Biochemist: What is the target, and where is the site?

Structural biologist: It is a Seriola protein containing the C-terminal domain of translation elongation factor IF5A. An antibody Fv is modelled against its strands and adjoining loops. Every structure and every effect on binding here is computed rather than measured.

Biochemist: The target sequence is: LCSDGIKRNNENELSSFHVIGICDGFLVLMDGKGETREDLKLPDGDLGKDIEKKLASGEEFLVTVIKAIDEEHITLIKSTSFQ

The starting Fv is: VH: DVQLQESGPSLVKPSQTLSLTCSVTGDSSSYLIWSWIRKFPGNRLEYMGYVDFGGGTVYNPSLKSRISITRDTSKNQYYLDLNSVTTEDTATYYCANEFGEYWGQGTLVTVSA VL: DIVLTQSPATLSVTPGNSVSLSCRASQSVGNMVHWYQQKSHESPRLLIKAASMRNSGIPSRFSGSGSGTDFTLSINSVETEDFGMYFCQQDYSDLSTFGGGTKLEIK

This is the structural model for those sequences.
């Protein structure tokens, strides 16, 4: 079963999260504490397709979430090289 | 509330390696990405690169043969190594979190014979 | 690399007047432009993130606008503490870049 993780704060903000999976159409996002959240849906369109492609390939990646006035959206994918 | 502080030598000779430490205190555990930025004389800023929570990195291509950014999770410290420095590497060096909400105070490093 | 061109290089203004600073990107960066103020001997201070979102604690006289390639930082009724350098930064590509800066000085 999916579970809720991180509570959102009400201020406008940018945050990045590790994407570790999809559960019931929702992204499983993990912060630097290892805490997860599952309250953001997989985006429609090309962004959502890119996320699914990266998860299927086993690539580790981040997304940037923008929060404005009680709405949160995925805005970017960031890819990195592990050491 | 997060605080960053850069530390390391203020004078380095050409051809040597510049090594700096960013020490992070406060409630920083939710942030994934930590960056190094430098400001040259003449007020030009250059993004040098970052390291993420899992140890992944992105480096400025102009530096990628010379730069290494690493982390020590247990100490909450982030390290910059820049090899083979020249006088053109004289700058104030900063660490910052991903979106620049928090910056260290900066450390001036002079590269001089 | 995405090049950010800031104009003007120097802007002289009498306190109380309003100004606009320009940042133009060499290719689209969506809304992922951030604006910083840097005074002498200080670290950069984040003013605006994601083109238009004021950072916590930033006075309302600062506002940002734009998307794509053209971005503007506006300062209504400039105060004496506002003089200094202003930089834009794109955070759209895997490698972030900064503009060359605009110096805001007293007329």
């Amino acid at each position: 079963l999916c579970s809720d993780g991180i509570k959102r704060n009400n201020e406008n903000e940018l945050s990045s999260f590790h994407v570790i999976g999809i559960c019931d159409g929702f992204l499983v996002l993990m912060d630097g504490k290892g805490e997860t959240r599952e309250d953001l849906k997989l985006p429609d369109g090309d962004l959502g397709k890119d996320i699914e492609k990266k998860l299927a390939s086993g690539e580790e990646f981040l997304v940037t979430v923008i929060k404005a006035i009680d709405e949160e959206h995925i805005t970017l994918i960031k890819s990195t090289s592990f050491q | 509330d997060v605080q960053l502080q850069e530390s390391g030598p203020s004078l380095v000779k050409p051809s040597q390696t510049l090594s700096l430490t960013c020490s992070v205190t406060g409630d920083s555990s939710s942030y994934l990405i930590w960056s190094w930025i430098r400001k040259f004389p003449g007020n030009r800023l250059e993004y040098m690169g970052y390291v993420d929570f899992g140890g992944g990195t992105v480096y400025n291509p102009s530096l990628k043969s010379r730069i290494s950014i690493t982390r020590d999770t247990s100490k909450n410290q982030y390290y910059l190594d820049l090899n083979s420095v020249t006088t053109e590497d004289t700058a104030t060096y900063y660490c910052a979190n991903e979106f620049g909400e928090y910056w260290g105070q900066g450390t001036l490093v002079t590269v001089s014979a | 690399d995405i090049v950010l061109t800031q104009s003007p290089a120097t802007l002289s203004v009498t306190p109380g007047n309003s100004v606009s600073l320009s940042c133009r990107a060499s290719q689209s960066v969506g809304n992922m432009v951030h604006w910083y103020q840097q005074k002498s001997h200080e670290s950069p201070r984040l003013l605006i993130k994601a083109a238009s979102m004021r950072n916590s604690g930033i006075p309302s006289r600062f506002s940002g606008s734009g998307s794509g390639t053209d971005f503007t930082l506006s300062i209504n009724s400039v105060e004496t503490e506002d003089f200094g350098m202003y930089f834009c930064q794109q955070d759209y590509s895997d490698l972030s870049t900064f503009g060359g800066g605009t110096k805001l000085e007293i007329k």

Numbering is sequential along each chain. Antibody residues are marked heavy or light, and all others are the target's. What does heavy T57S/light Y92R do?

Structural biologist: Heavy Thr57 pairs backbones with target Ser81 and rests against Gln83, while light Tyr92 grazes Leu76. Predicted binding is about the same, so the baseline stays. The arginine still grazes Leu76, and the serine loses the backbone bond, which seems dispensable.

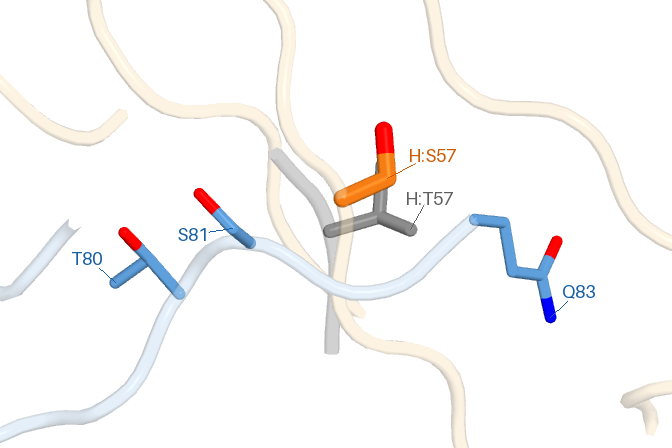
Heavy T57S, with the old side chain gray, the new one orange, and target Thr80, Ser81 and Gln83 blue. These views use one predicted model apiece and draw its polar contacts as dashes; the text goes by what most predictions agree on, which may be fewer bonds.

Biochemist: And heavy L32V/V58A with light D94T?

Structural biologist: Heavy Leu32 contacts target Ser16, Phe17, Asp31 and Gly32, heavy Val58 meets Thr80, and light Asp94 brushes Lys78 and Ser79. The modelled interface holds level. The new valine touches Ser16, Asp31 and Leu62, the alanine loses contact, and the threonine skims Ser79. Heavy Tyr50 gains a hydrogen bond as heavy Asp52 loses one, perhaps an even trade.

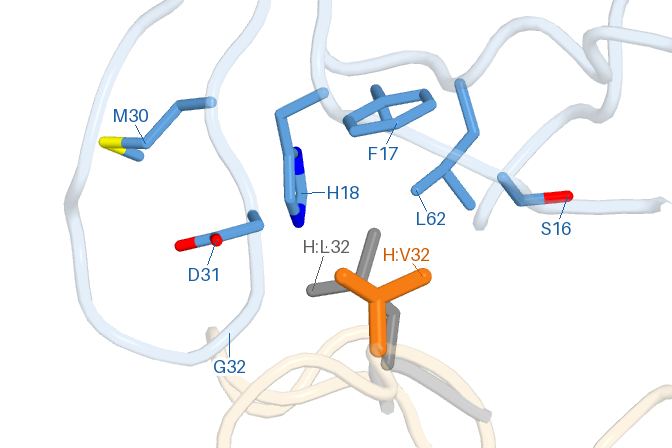
Heavy L32V beside target Ser16, Phe17, Asp31 and Leu62.

Biochemist: What about heavy D52A/G55D with light A50S?

Structural biologist: Heavy Asp52 hydrogen-bonds to target Thr80, heavy Gly55 skims the target's C-terminal end, and light Ala50 touches Leu14. Predicted affinity hardly moves. The new alanine and serine still touch Thr80 and Leu14 respectively, and the aspartate finds no lasting partner. The Thr80 hydrogen bond looks optional.

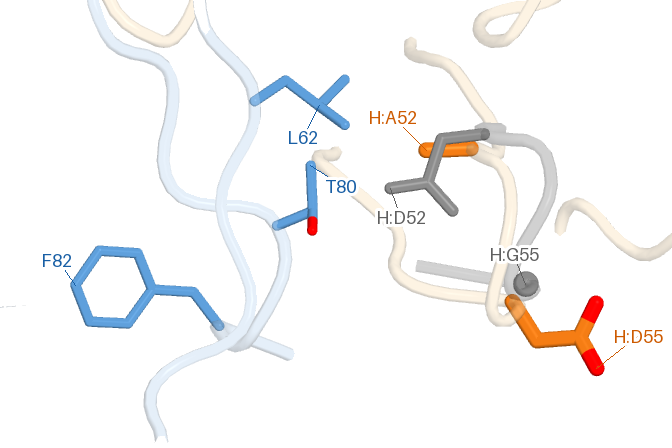
Heavy D52A/G55D with target Leu62, Thr80 and Phe82.

Biochemist: How does heavy Y50L/F99M/E101I fare?

Structural biologist: Heavy Tyr50 lies against target Thr80, heavy Phe99 covers Leu14, Ser15 and Thr64, and heavy Glu101 grazes Leu14. Predicted binding is weaker, and the Fv cannot be placed reliably. Losing the aromatic rings may matter, but no single substitution can be blamed.

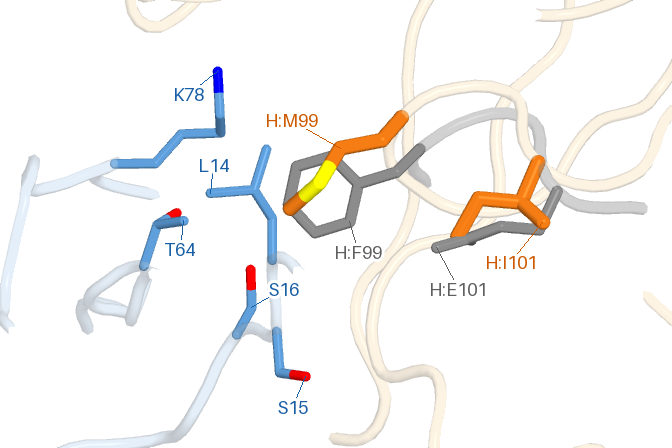
Heavy F99M/E101I near target Leu14, Ser15 and Thr64.

Biochemist: And heavy D27A/G54Q?

Structural biologist: Heavy Asp27 only brushes target Lys33, as heavy Gly54 does Phe82. The prediction is essentially unchanged. The alanine makes no stable contact, and the glutamine reaches His18 without evident benefit.

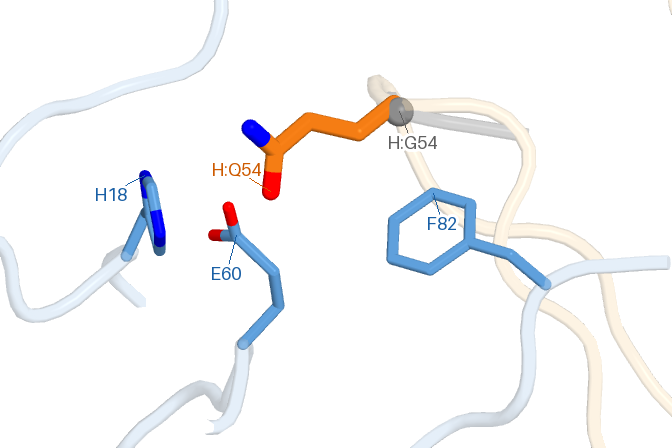
Heavy G54Q with target His18, Glu60 and Phe82.

Biochemist: What happens with heavy Y59Q/light M32V?

Structural biologist: Heavy Tyr59 hydrogen-bonds to target Gln83, and light Met32 leans on Leu76. The modelled interface deteriorates, leaving no dependable arrangement. Valine may be too short to reach Leu76, though the lost tyrosine could equally be responsible.

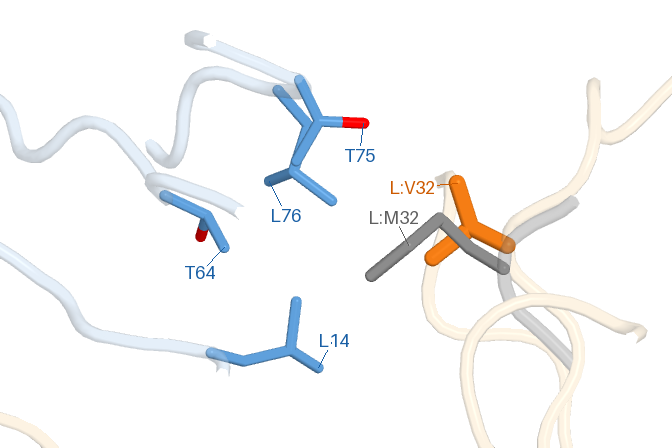
Light M32V near target Leu14 and Leu76.

Biochemist: And heavy L32V/Y50W/G54F?

Structural biologist: Heavy Leu32 sits against target Ser16, Phe17, Asp31 and Gly32, heavy Tyr50 meets Thr80, and heavy Gly54 scarcely reaches Phe82. Predicted affinity increases, and this variant becomes the baseline. The tryptophan spans Leu62, Lys78 and Thr80, the phenylalanine covers His18, Met30 and Glu60, and the valine touches Ser16, His18, Asp31 and Leu62. Heavy Phe53 also gains a backbone hydrogen bond to His18. The larger rings plausibly bury more of the strand surface, although the credit belongs to the combination.

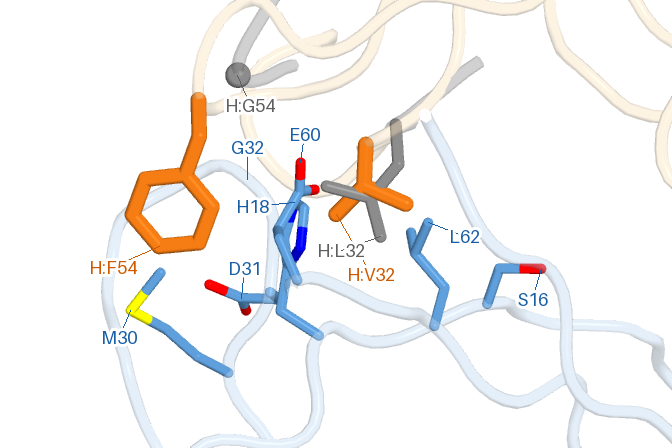
Heavy L32V/G54F with target Ser16, His18, Met30, Glu60 and Leu62.

Biochemist: What does heavy E98K do?

Structural biologist: Heavy Glu98 hydrogen-bonds to target Ser16 and forms a salt bridge with Lys78. The predicted loss is large, and no trustworthy complex emerges. Reversing the charge probably turns attraction to Lys78 into repulsion.

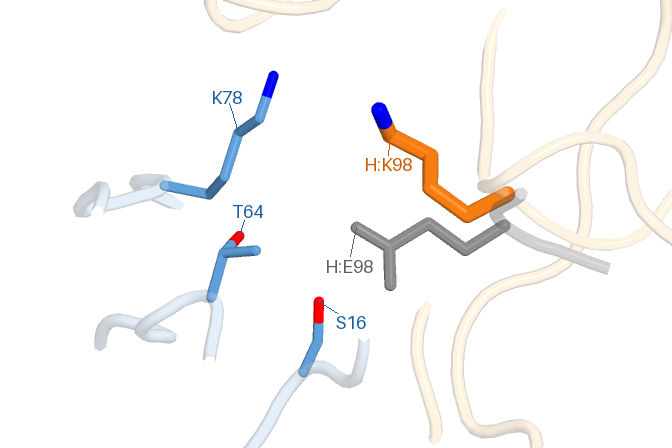
Heavy E98K beside target Ser16, Thr64 and Lys78.

Biochemist: And light S56E/D94Q?

Structural biologist: Light Ser56 has no regular partner, while light Asp94 now hydrogen-bonds to the backbone of target Ser79. Predicted binding stays level. The glutamate makes no lasting contact either, and the glutamine keeps the bond, which apparently needs no charge.

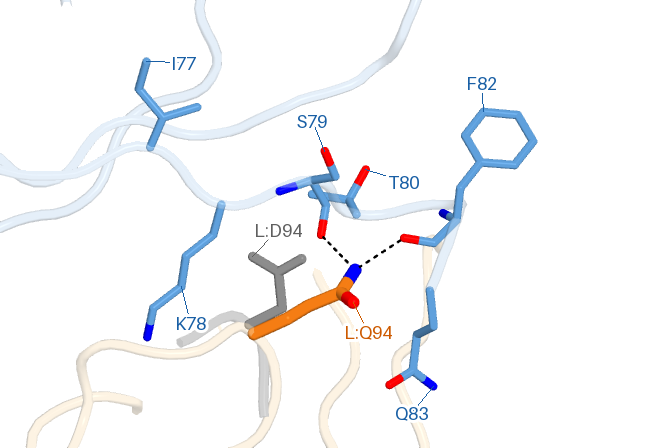
Light D94Q near target Lys78, Ser79 and Thr80.

Biochemist: How about light A50K?

Structural biologist: Light Ala50 just reaches target Leu14 and Ile66. Predicted affinity decreases, and the Fv's position becomes uncertain. Since serine is tolerated in an earlier variant, a long, charged side chain probably fits poorly beside this hydrophobic patch.

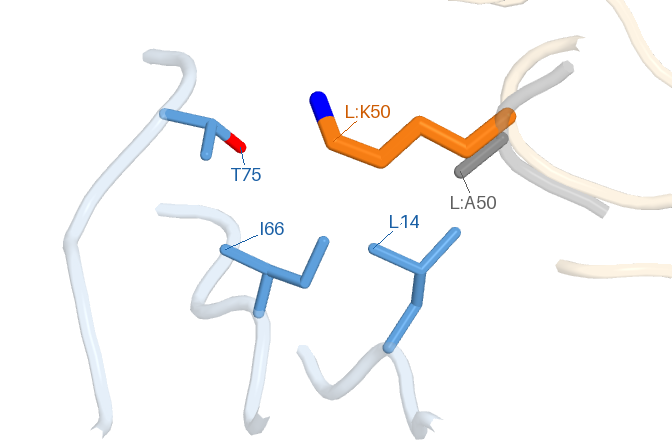
Light A50K with target Leu14, Ile66 and Thr75.

Biochemist: And heavy F53R/V58L/F99Y?

Structural biologist: Heavy Phe53 contacts target His18, Met30 and Gly32, heavy Val58 touches Thr80, and heavy Phe99 covers Leu14, Ser15 and Thr64. There is no clear predicted change. The arginine hydrogen-bonds to the Gly32 backbone and the tyrosine to Ser16 and Lys78, while the leucine merely skims Ser79. Lost packing, including against Met30 and Thr64, may offset the new bonds.

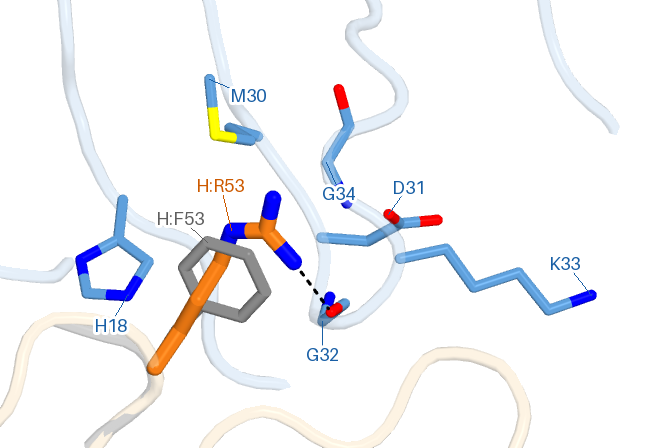
Heavy F53R beside target His18, Met30 and Gly32.

Biochemist: What about light M53H?

Structural biologist: Light Met53 lies across target Asn12, Glu13 and Ile66. The modelled interface is comparable. Histidine only brushes Glu13, Ile66 and Lys67, so close packing here seems to contribute little.

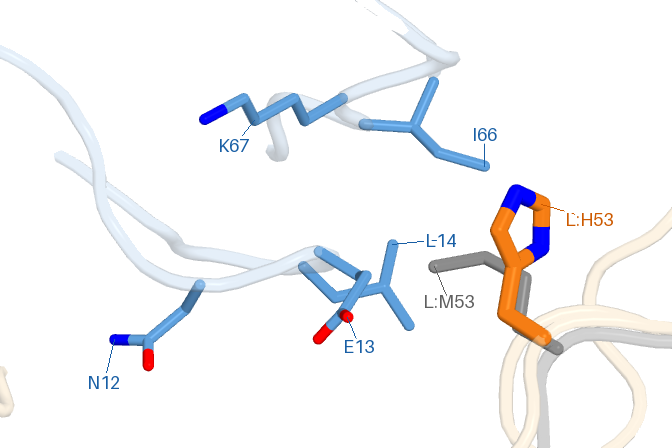
Light M53H with target Asn12, Glu13, Ile66 and Lys67.

Biochemist: And heavy V58A alone?

Structural biologist: Heavy Val58 rests on target Thr80. Predicted binding is stronger, so the substitution joins the baseline. Alanine hardly touches Ser79 and Ser81, but heavy Trp50 trades contact with Lys78 for Ser79, and light Lys49 gains packing against Glu13. A smaller neighbour may let the tryptophan settle differently. That would fit the lack of gain in the earlier V58A variant, which has tyrosine at heavy position 50.

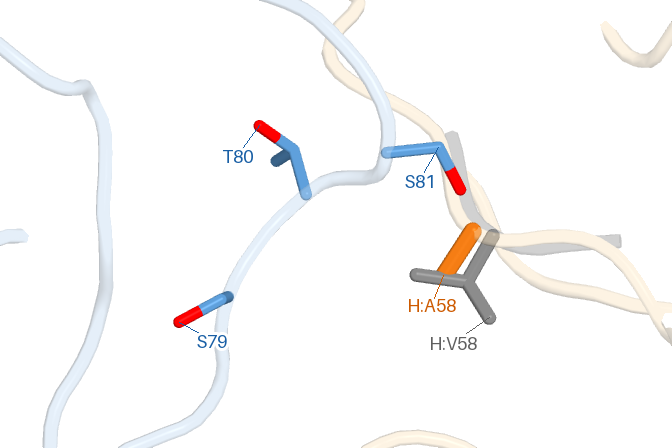
Heavy V58A near target Ser79, Thr80 and Ser81.

Biochemist: What does heavy E98D do?

Structural biologist: Heavy Glu98 links target Ser16 and Lys78. The result is a predicted loss. Aspartate keeps the charge but forms neither the salt bridge nor the hydrogen bond, presumably because it is one methylene too short.

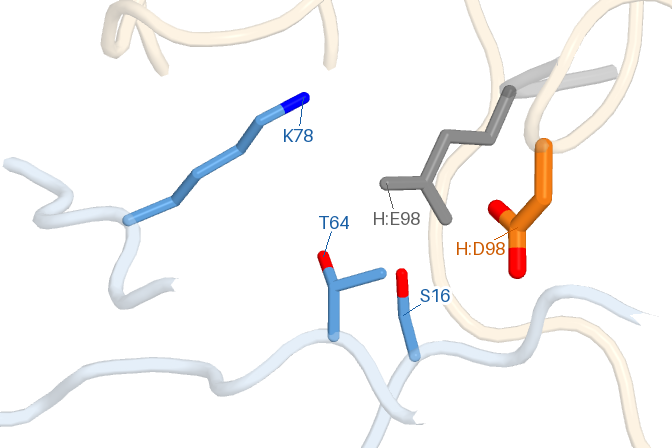
Heavy E98D beside target Ser16, Thr64 and Lys78.

Biochemist: And light D94G?

Structural biologist: Light Asp94 touches target Ser79 and bonds to its backbone. Predicted affinity holds steady. Glycine gives up those contacts, while heavy Tyr59 gains a backbone hydrogen bond to Ser81, possibly compensating.

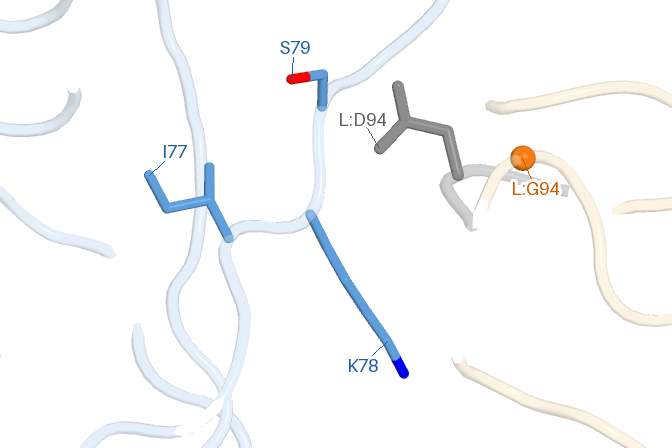
Light D94G with target Ile77, Lys78 and Ser79.

Biochemist: How does heavy S30G/F53S fare?

Structural biologist: Heavy Ser30 skims the target loop from Asp31 to Lys33, and heavy Phe53 contacts His18, Met30 and Gly32. The modelled interface improves greatly, making this the baseline. The glycine pairs backbones with Gly32, and the new serine still touches His18. Heavy Ser28 replaces heavy Ser29 in bonding to Lys33, and heavy Trp50 regains Lys78. Glycine's flexibility and the removal of a bulky ring may let the loops fit more closely, but their effects cannot be separated.

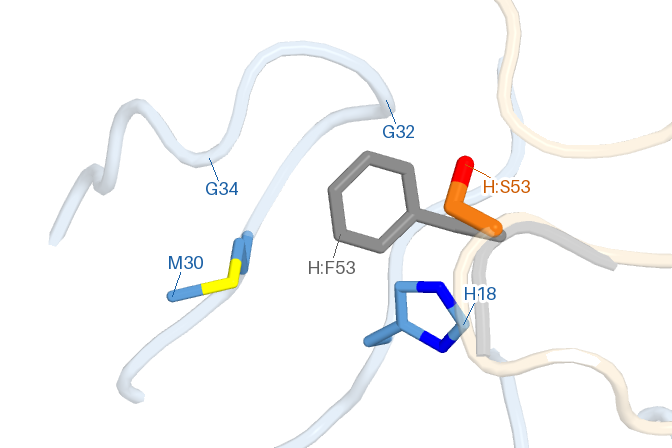
Heavy F53S beside target His18, Met30 and Gly32.

Biochemist: And light Y92H?

Structural biologist: Light Tyr92 now leans on target Leu76. Predicted binding is much the same, so the baseline stands. Histidine only grazes Leu76, and some packing on Lys78 and Ser79 disappears elsewhere. The contacts do not explain why this costs so little.

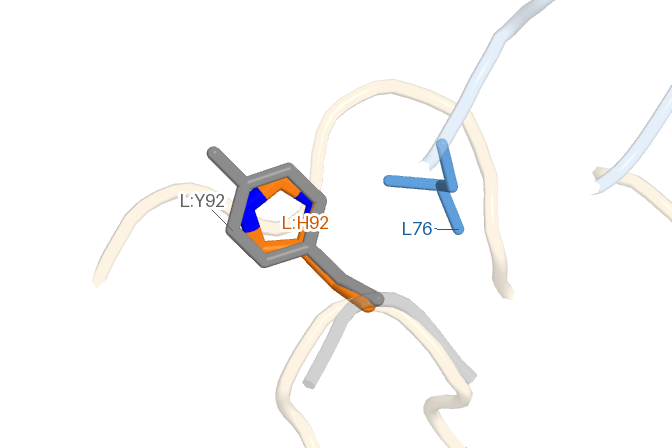
Light Y92H beside target Leu76.

Biochemist: Which design is best overall?

Structural biologist: The one carrying heavy S30G/L32V/Y50W/F53S/G54F/V58A, with the light chain unchanged. Its predicted binding is far stronger than the starting Fv's, and its interface is modelled with confidence.

Its sequence is: VH: DVQLQESGPSLVKPSQTLSLTCSVTGDSSGYVIWSWIRKFPGNRLEYMGWVDSFGGTAYNPSLKSRISITRDTSKNQYYLDLNSVTTEDTATYYCANEFGEYWGQGTLVTVSA VL: DIVLTQSPATLSVTPGNSVSLSCRASQSVGNMVHWYQQKSHESPRLLIKAASMRNSGIPSRFSGSGSGTDFTLSINSVETEDFGMYFCQQDYSDLSTFGGGTKLEIK

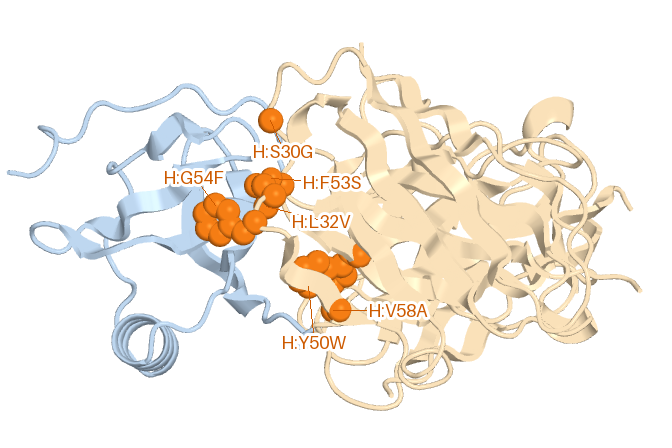
The final complex, with the target pale blue, the binder pale orange and the side chains that differ from the start as orange spheres.

Biochemist: So what does this target want from a binder?

Structural biologist: The predictions most clearly favor glutamate at heavy 98, with the charge and reach to engage target Ser16 and Lys78. Light Asp91 also pairs with that lysine, though no variant tests it. They favor large aromatics at heavy 50 and 54, over target Leu62 and Thr80 and over His18, Ile20 and Met30 respectively, in combination with valine at heavy 32. Nearby they prefer small residues: alanine at heavy 58, and glycine at heavy 30 together with serine at heavy 53.

Light 53, 92 and 94 appear forgiving. The predictions argue against shortening heavy Glu98 or reversing its charge, and against lysine in place of a small residue at light 50. More tentatively, since the evidence comes from combined substitutions, they favor keeping an aromatic at heavy 99, tyrosine at heavy 59 and methionine at light 32.